# Shaping an antibody against a MORN repeat protein

A tryptophan offers its broad ring from a strand of the target, a MORN repeat protein from Actinomycetes. The binder is an antibody Fv, with residues numbered sequentially along each chain. All structures and binding effects here are computed, not measured.

Target sequence: MDDPEADATGPDGLMYYRGELFTGEMVELYDDGTLFTLTTYVDGMEDGPSQGFYADGTPQSDGRAARNRAIGEWREWYPDGTVKQIDVYDDTGRLRARRKWDAAGTLIQDVTQ

Starting antibody: VH: EVQLVESGGGLIQPGGSLRLSCVVSGFTYHPNLSSWIRQAPGKGLEWVSVITSRGRTEYADSVKGRFTISRDSSQNTLYLQMNSLRAEDTAVYYCARWYLGNYAWGQGTLVTVSS VL: DIQMTQSPSPLSASVGDRVTITCQASQDISNYLNWYQQKPGKAPKLLIHDADSLQAGVPSRFSGSGSGTDFTFTISSLQPEDIATYYCQQYNTWDYTFGGGTKVEIK

Backbone model:
């Protein structure tokens, strides 16, 4: 793939592949070629699973989107695999709850809206 | 709900530099575009710069070569490095996040460039 | 750069009046146009995206229409809380041009 416009965000904020709205999985890589993010698109919008990774391949984040909006539970971890943050979104993408922990596992934020 | 908070504004003399920051909360909002927009006192809105999720940057002609937009994806922080500031750069600077049908804005940070 | 010409500016109207604001693009921008409301001292608020699509929670008295180069924003019955400056913005190109704004006042 050497076309600079393939897999490109347009000025409308949508993801295009070869001039058409993208449906599929998008892979983003760290500079050394290891997996950074894996994101699911439908018609140019983030829709479906979304995952992020640290450079050593351990999970950094995990969640789902619908029509470019977060839904359900989104999780983030520290590099050692302990939980860092859990957000809960409703079906319209509104944040309803957030819990955060420090690296020692102590709960440092717990809010509900 | 995505919340955007700008900081780094202030009073600076012409020729000076400032770095604006925009901290983005609402971790699960993955914007395809992040922007700076400014508004001079009593004037209309003027787009300044954009950075995409894949790192493409674009600038208004009035700031090209003097301003640099950047983004720290690991902390969801957007930056605007402003060099060689001029009196006409005096404005409230907003950050904004764009995707289909949604454009969330911060409340702005004032930059005043005056001798 | 795409030029966005917005008219009228300013505009005075009475409560209950139908208010119409137009925006003309210097080239075809399809339906890639937003309308914003900005009250003094506040950040702009998006009312209409894609020329005619109303944002959730925005009163139905606001509407938009048009495509290509000619766009119209309408308040069907002006209310006192609608005193604000209204801006169009194109997002068809990377320069994201705003119109000059229309300040709506109650006479």
């Amino acid at each position: 793939m050497d076309d600079p416009e393939a897999d490109a965000t347009g000025p409308d904020g949508l993801m295009y592949y070869r001039g058409e709205l993208f449906t599929g999985e998008m892979v983003e890589l760290y500079d050394d070629g290891t997996l950074f993010t894996l994101t699911t698109y439908v018609d140019g919008m983030e829709d479906g699973p979304s995952q992020g990774f640290y450079a050593d391949g351990t999970p950094q984040s995990d969640g789902r989107a619908a029509r470019n909006r977060a839904i359900g539970e989104w999780r983030e971890w520290y590099p050692d695999g302990t939980v860092k943050q859990i957000d809960v979104y409703d079906d319209t993408g509104r944040l309803r709850a957030r819990r955060k922990w420090d690296a020692a596992g102590t709960l440092i934020q717990d809010v509900t809206q | 709900e995505v919340q955007l908070v700008e900081s780094g504004g202030g009073l600076i003399q012409p020729g000076g530099s400032l770095r604006l920051s925009c901290v983005v909360s609402g971790f699960t909002y993955h914007p395809n575009l992040s922007s700076w927009i400014r508004q001079a006192p009593g004037k209309g809105l003027e787009w300044v710069s954009v950075i995409t999720s894949r790192g493409r940057t674009e600038y208004a002609d009035s700031v090209k070569g003097r301003f640099t937009i950047s983004r720290d994806s690991s902390q969801n922080t957007l930056y605007l490095q402003m060099n060689s500031l001029r009196a006409e750069d005096t404005a409230v600077y907003y950050c904004a996040r764009w995707y289909l049908g949604n454009y969330a804005w911060g409340q702005g940070t004032l930059v005043t460039v005056s001798s | 750069d795409i030029q966005m010409t917005q008219s009228p500016s300013p505009l005075s109207a009475s409560v209950g009046d139908r208010v119409t604001i137009t925006c003309q693009a210097s080239q075809d921008i399809s339906n890639y146009l937003n309308w914003y409301q900005q009250k003094p001292g506040k950040a702009p608020k998006l009312l209409i995206h894609d020329a005619d699509s109303l944002q959730a929670g925005v009163p139905s008295r606001f509407s938009g229409s048009g495509s290509g180069t000619d766009f119209t924003f309408t308040i069907s019955s002006l209310q006192p809380e609608d005193i604000a400056t209204y801006y169009c913005q194109q997002y068809n190109t990377w320069d994201y041009t705003f119109g000059g704004g229309t300040k709506v006042e109650i006479k």

Each candidate is made from the working design, the best so far, and compared with it.

## 1. Heavy T28I

Does heavy T28I strengthen the hold on the target?

Prediction: No, binding stays roughly where it was. The CDR-H1 threonine rests against target W74. Isoleucine is greasier, but this candidate cannot be placed reliably, so its contacts are unknown. Threonine stays.

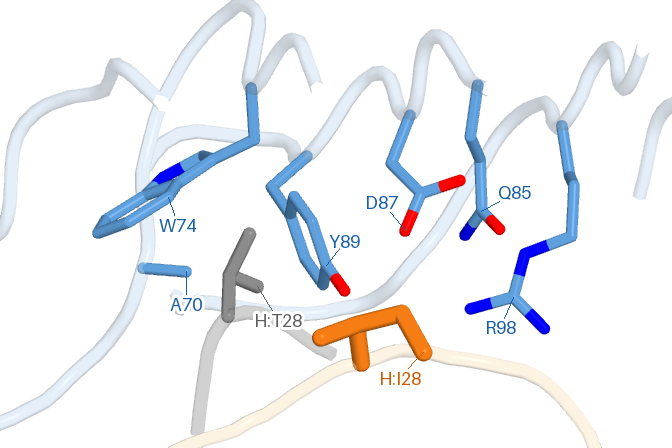
Heavy T28I near target W74 and D87, with the old side chain gray, the new one orange and target residues blue. Only one of the repeated predictions is pictured each time, with dashes for its possible hydrogen bonds; a bond that most other predictions lack is treated as absent in the text.

## 2. Heavy T28P + light Y32K

Does heavy T28P + light Y32K reduce binding?

Prediction: No, it increases it. In CDR-L1, tyrosine only grazes target D12, whereas the positive lysine forms a salt bridge with it. Heavy position 28 moves from target W74 to D87, and heavy G26 and Y29 gain hydrogen bonds to target R98 and E46. Charge pairing and a stiffer CDR-H1 may both help, and both mutations enter the working design.

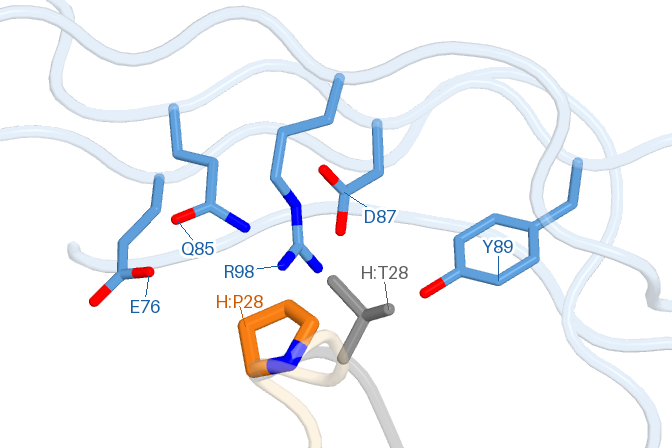
Heavy T28P near target D87, Y89 and R98.

## 3. Heavy L100D

Will the target be bound less tightly after heavy L100D?

Prediction: Yes, less tightly. This CDR-H3 leucine nestles among target E46, N68, R69 and A70. Aspartate keeps only R69, through a salt bridge, and the antibody shifts. The charge pair apparently cannot replace the broader packing, so leucine stays.

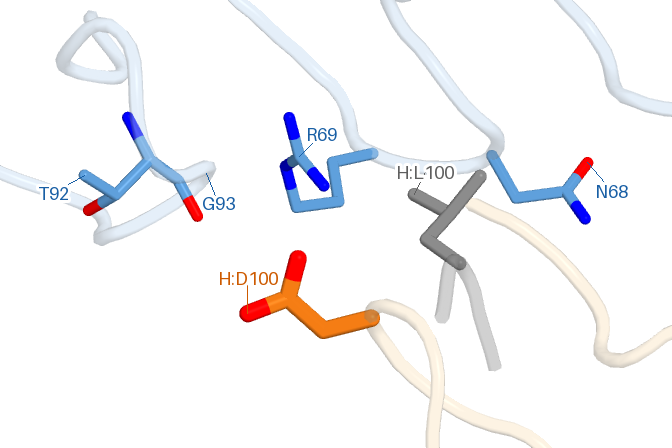
Heavy L100D beside target N68 and R69.

## 4. Heavy Y29F

Does heavy Y29F tighten the antibody's grip?

Prediction: No, binding is about the same. Removing the CDR-H1 hydroxyl costs the hydrogen bond to target E46, while the ring still meets W74. That bond seems dispensable, but the mutation is not adopted.

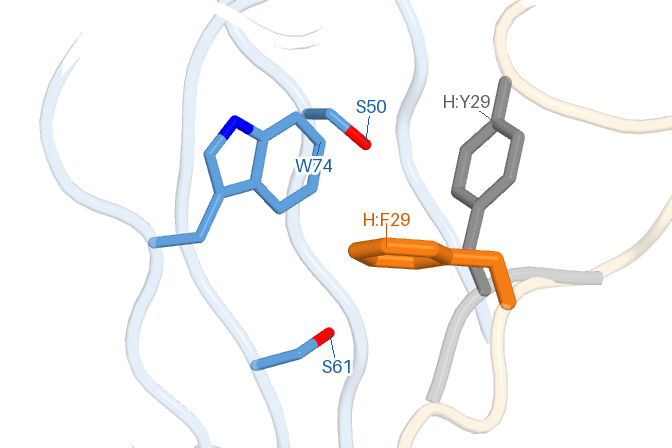
Heavy Y29F near target S50, S61 and W74.

## 5. Heavy G26L + light N92T

Does heavy G26L + light N92T weaken binding?

Prediction: No, binding holds. The CDR-H1 glycine's backbone hydrogen bond to target R98 disappears as the antibody shifts, and leucine finds no lasting partner. In CDR-L3, asparagine and threonine alike only skim target P11. Both positions look peripheral, and neither mutation is kept.

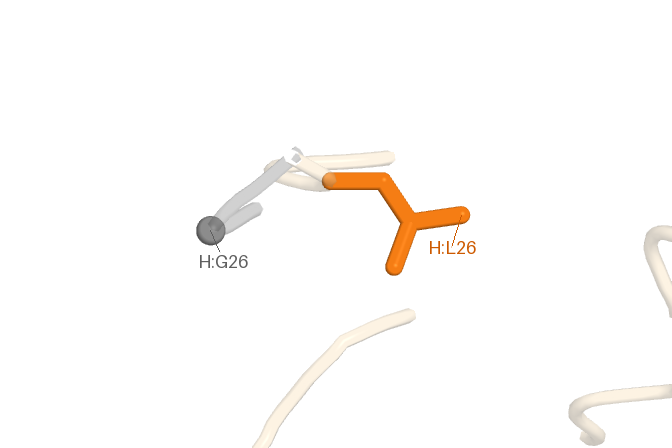
Heavy G26L, with no target residue close enough to draw.

## 6. Heavy G101H + light N92W

Will the hold loosen after heavy G101H + light N92W?

Prediction: Yes, it loosens. The CDR-H3 glycine bonds backbone to backbone with target N68, and light N92 just brushes target P11. With bulky rings at both positions, no dependable placement emerges. Crowding is possible but unconfirmed, and the pair is dropped.

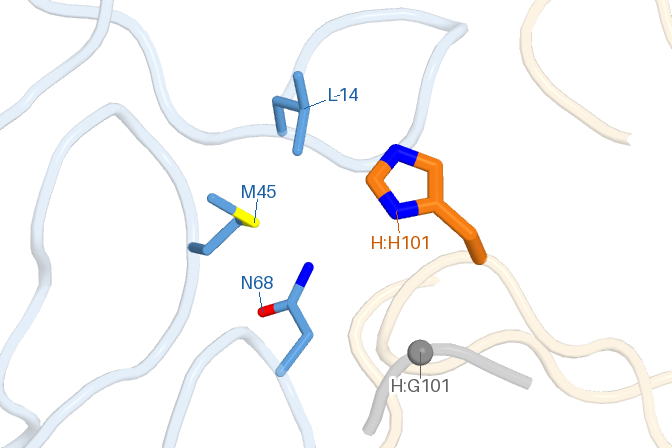
Heavy G101H near target L14, M45 and N68.

## 7. Light W94T + Y96R

Does light W94T + Y96R strengthen binding?

Prediction: No, binding gets much weaker. In CDR-L3, W94 covers target T9, G10 and P11, while Y96 lies against P11 and hydrogen-bonds to its backbone. The candidate's placement is uncertain, but small or charged side chains probably suit this proline less than flat rings do. Both aromatics stay.

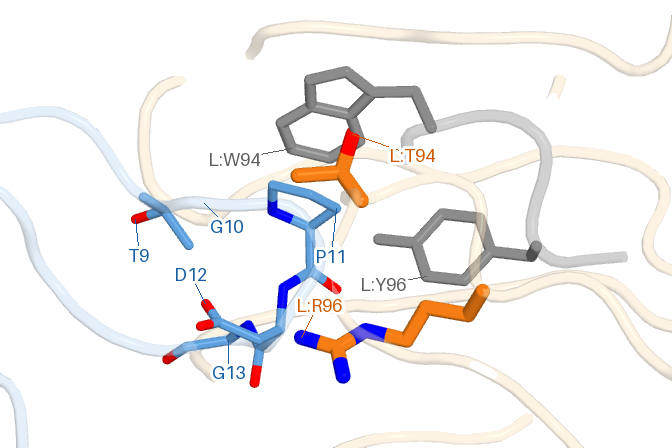
Light W94T + Y96R beside target T9, G10, P11 and D12.

## 8. Heavy L100K + light W94H

Does heavy L100K + light W94H reduce binding?

Prediction: Yes, it reduces it sharply. Lysine puts a positive charge where leucine meets target R69 and its neighbors, and histidine shrinks the ring covering target T9 to P11. Either could be responsible, and there is no trustworthy model of the new contacts. Neither is kept.

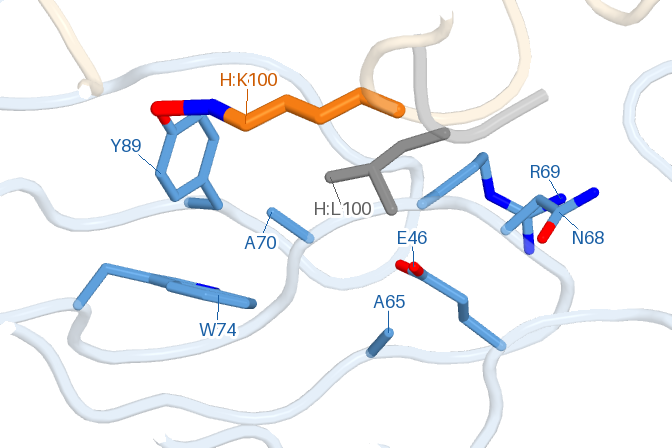
Heavy L100K among target E46, N68, R69, A70 and W74.

## 9. Heavy S34M

Will the target be bound less tightly after heavy S34M?

Prediction: No, more tightly. Neither residue at this CDR-H1 position touches the target consistently, yet the antibody shifts: heavy F27 regains target W74, while heavy Y29 leaves E46 and W74. Methionine may support the loop from within, though the contacts do not establish that. It joins the working design.

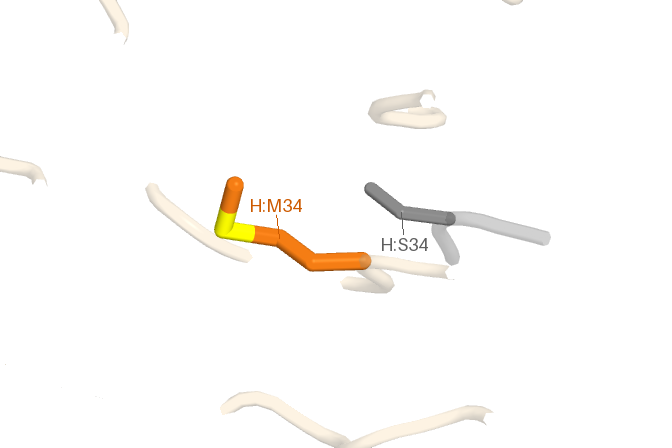
Heavy S34M, with no target residue within drawing range.

## 10. Heavy P28F + L100Y

Does heavy P28F + L100Y improve the hold on the target?

Prediction: No, binding gets weaker. Proline now touches target W74, and phenylalanine extends that contact to A65, N68 and A70. Tyrosine abandons the leucine's patch for target L14 and M45, and heavy G101 loses its bond to N68. The larger rings seem to displace CDR-H3, and both are discarded.

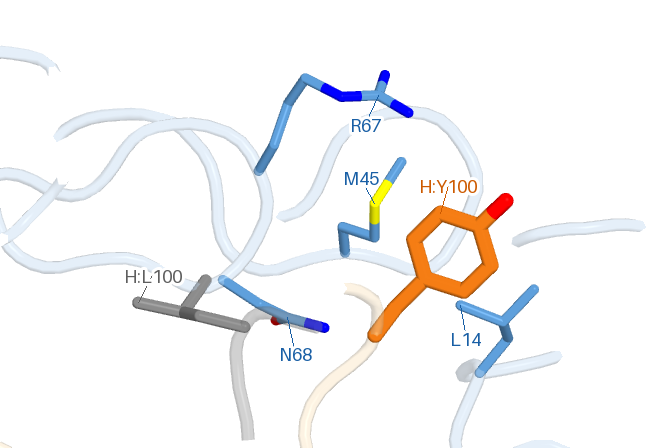
Heavy L100Y near target L14, M45 and N68.

## 11. Heavy W98Y

Does heavy W98Y reduce binding?

Prediction: No, binding holds. Both rings at this CDR-H3 position lie against target G13, whose lack of a side chain allows close approach. A smaller aromatic appears sufficient but offers no advantage, so tryptophan stays.

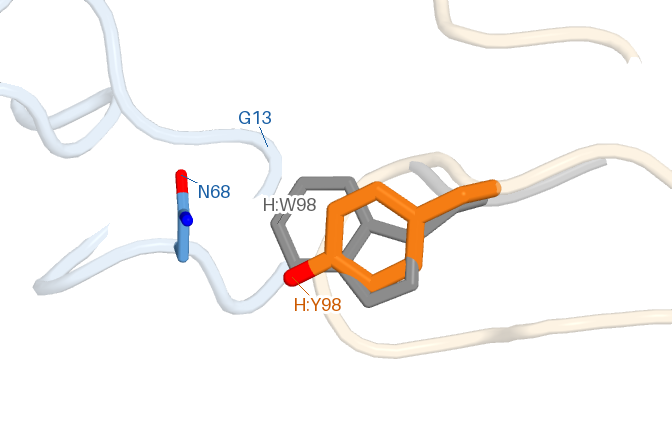
Heavy W98Y near target G13 and N68.

## 12. Light Y96L

Will the target be held less tightly after light Y96L?

Prediction: Yes, less tightly. Leucine cannot make tyrosine's hydrogen bond to the backbone of target P11, and it scarcely reaches the proline. Hydrophobicity alone appears insufficient here, and tyrosine remains.

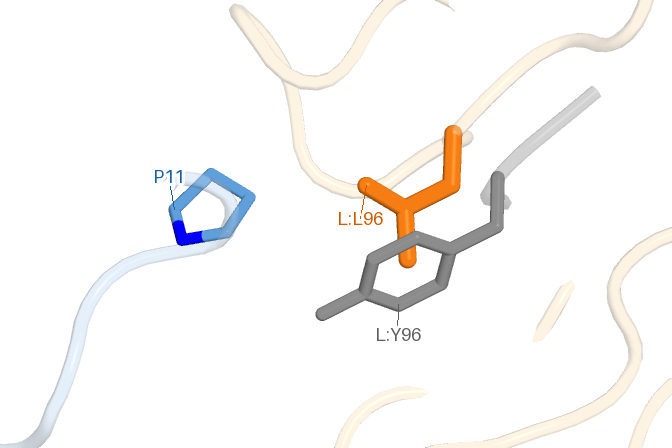
Light Y96L beside target P11.

## 13. Heavy S53D

Does heavy S53D strengthen binding?

Prediction: No, binding gets weaker. The CDR-H2 serine hydrogen-bonds to target E28, whereas aspartate bonds to T9, and heavy R54 loses a salt bridge to target D2. A negative charge is probably unwelcome beside these acidic residues. Serine stays.

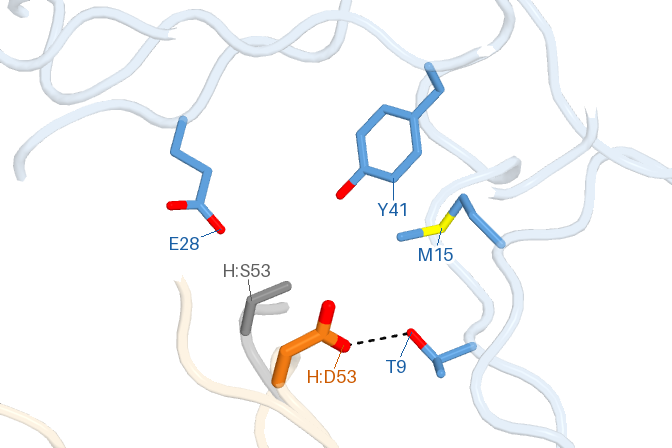
Heavy S53D near target T9, M15 and E28.

## 14. Heavy W98Q

Does heavy W98Q reduce binding?

Prediction: Yes, it reduces it. Glutamine leaves target G13 and only grazes P11. The antibody shifts, and heavy L100 loses target E46, R69 and A70. Since tyrosine is tolerated here, a ring may be what keeps CDR-H3 positioned. Tryptophan is retained.

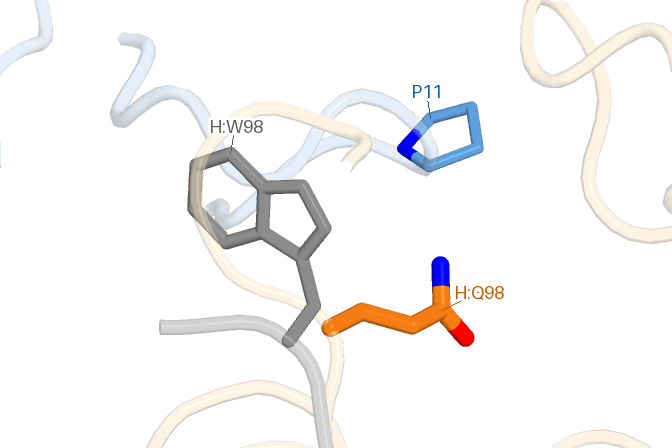
Heavy W98Q near target P11.

## 15. Heavy G101H + light Y91F

Will the grip loosen after heavy G101H + light Y91F?

Prediction: Yes, considerably. Histidine loses glycine's backbone bond to target N68 and gains no stable contact. In CDR-L3, phenylalanine meets target D12 as tyrosine does. Histidine is suspect, having appeared in another weakened pair, but the missing hydroxyl could also matter. Both are dropped.

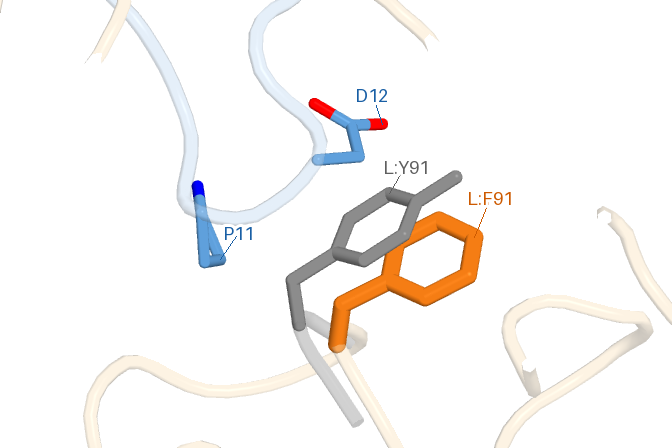
Light Y91F beside target P11 and D12.

## 16. Heavy Y29L + G101S

Does heavy Y29L + G101S strengthen the hold on the target?

Prediction: Yes, it strengthens binding. The antibody shifts, and position 29 trades target F36 for Q60, S61 and E76. Heavy H30 takes up F36 and hydrogen-bonds to target Q60. Serine also loses the N68 bond, so that loss alone seems not to explain the histidine results. A better-seated CDR-H1 may be the reason, but the mutations cannot be separated. Both are carried forward.

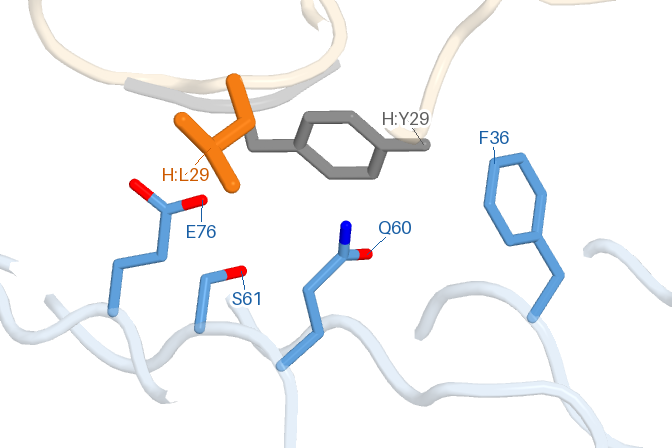
Heavy Y29L among target F36, Q60, S61 and E76.

## 17. Heavy N32S

Does heavy N32S reduce binding?

Prediction: No, it increases it. The shorter serine gives up asparagine's hydrogen bond to the backbone of target G13, and CDR-H1 resettles. Heavy F27 leaves target D87 and Y89 and gains S61, heavy H30 bonds to target S50, and heavy P31 reaches target E28. The benefit seems to come through these neighbors, and serine is kept.

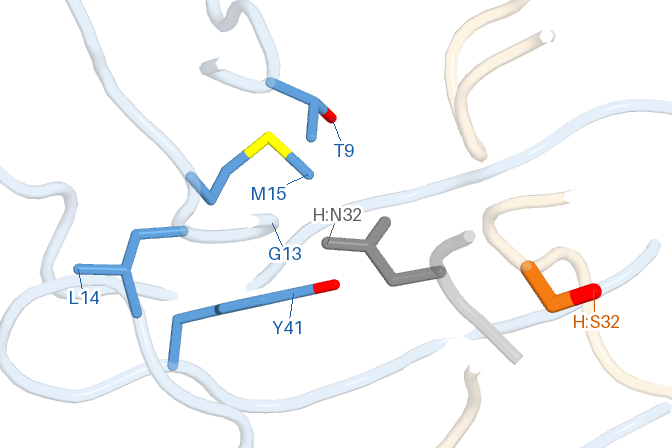
Heavy N32S near target T9, G13 and M15.

## What does this target want from a binder?

The best design carries heavy T28P + Y29L + N32S + S34M + G101S and light Y32K. It has a confidently modelled interface and is predicted to bind far better than the start.

Final antibody: VH: EVQLVESGGGLIQPGGSLRLSCVVSGFPLHPSLMSWIRQAPGKGLEWVSVITSRGRTEYADSVKGRFTISRDSSQNTLYLQMNSLRAEDTAVYYCARWYLSNYAWGQGTLVTVSS VL: DIQMTQSPSPLSASVGDRVTITCQASQDISNKLNWYQQKPGKAPKLLIHDADSLQAGVPSRFSGSGSGTDFTFTISSLQPEDIATYYCQQYNTWDYTFGGGTKVEIK

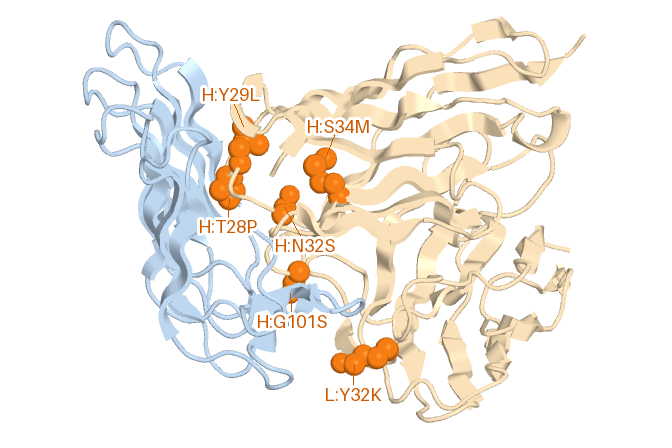
The final complex, with the target pale blue, the antibody pale orange and the changed side chains as orange spheres.

At target T9 to G13, the predictions favor aromatics: light W94 and Y96 against P11, and tryptophan or tyrosine at heavy 98. Nearby acids pair with positive side chains, D12 with light K32, and D7 and E28 with heavy R54, beside a neutral heavy S53.

Target W74 is covered by heavy F27, P28, H30 and L100. That leucine also spans target E46 and N68 to A70, while a small heavy S101 bonds to the N68 backbone in the final model. Methionine at heavy 34 and serine at heavy 32 are favored despite making no lasting target contact.

The predictions discourage aspartate at heavy 53 or 100, glutamine at heavy 98 and leucine at light 96. On evidence from paired mutations only, they also discourage histidine at heavy 101, lysine or tyrosine at heavy 100, and shrinking light W94.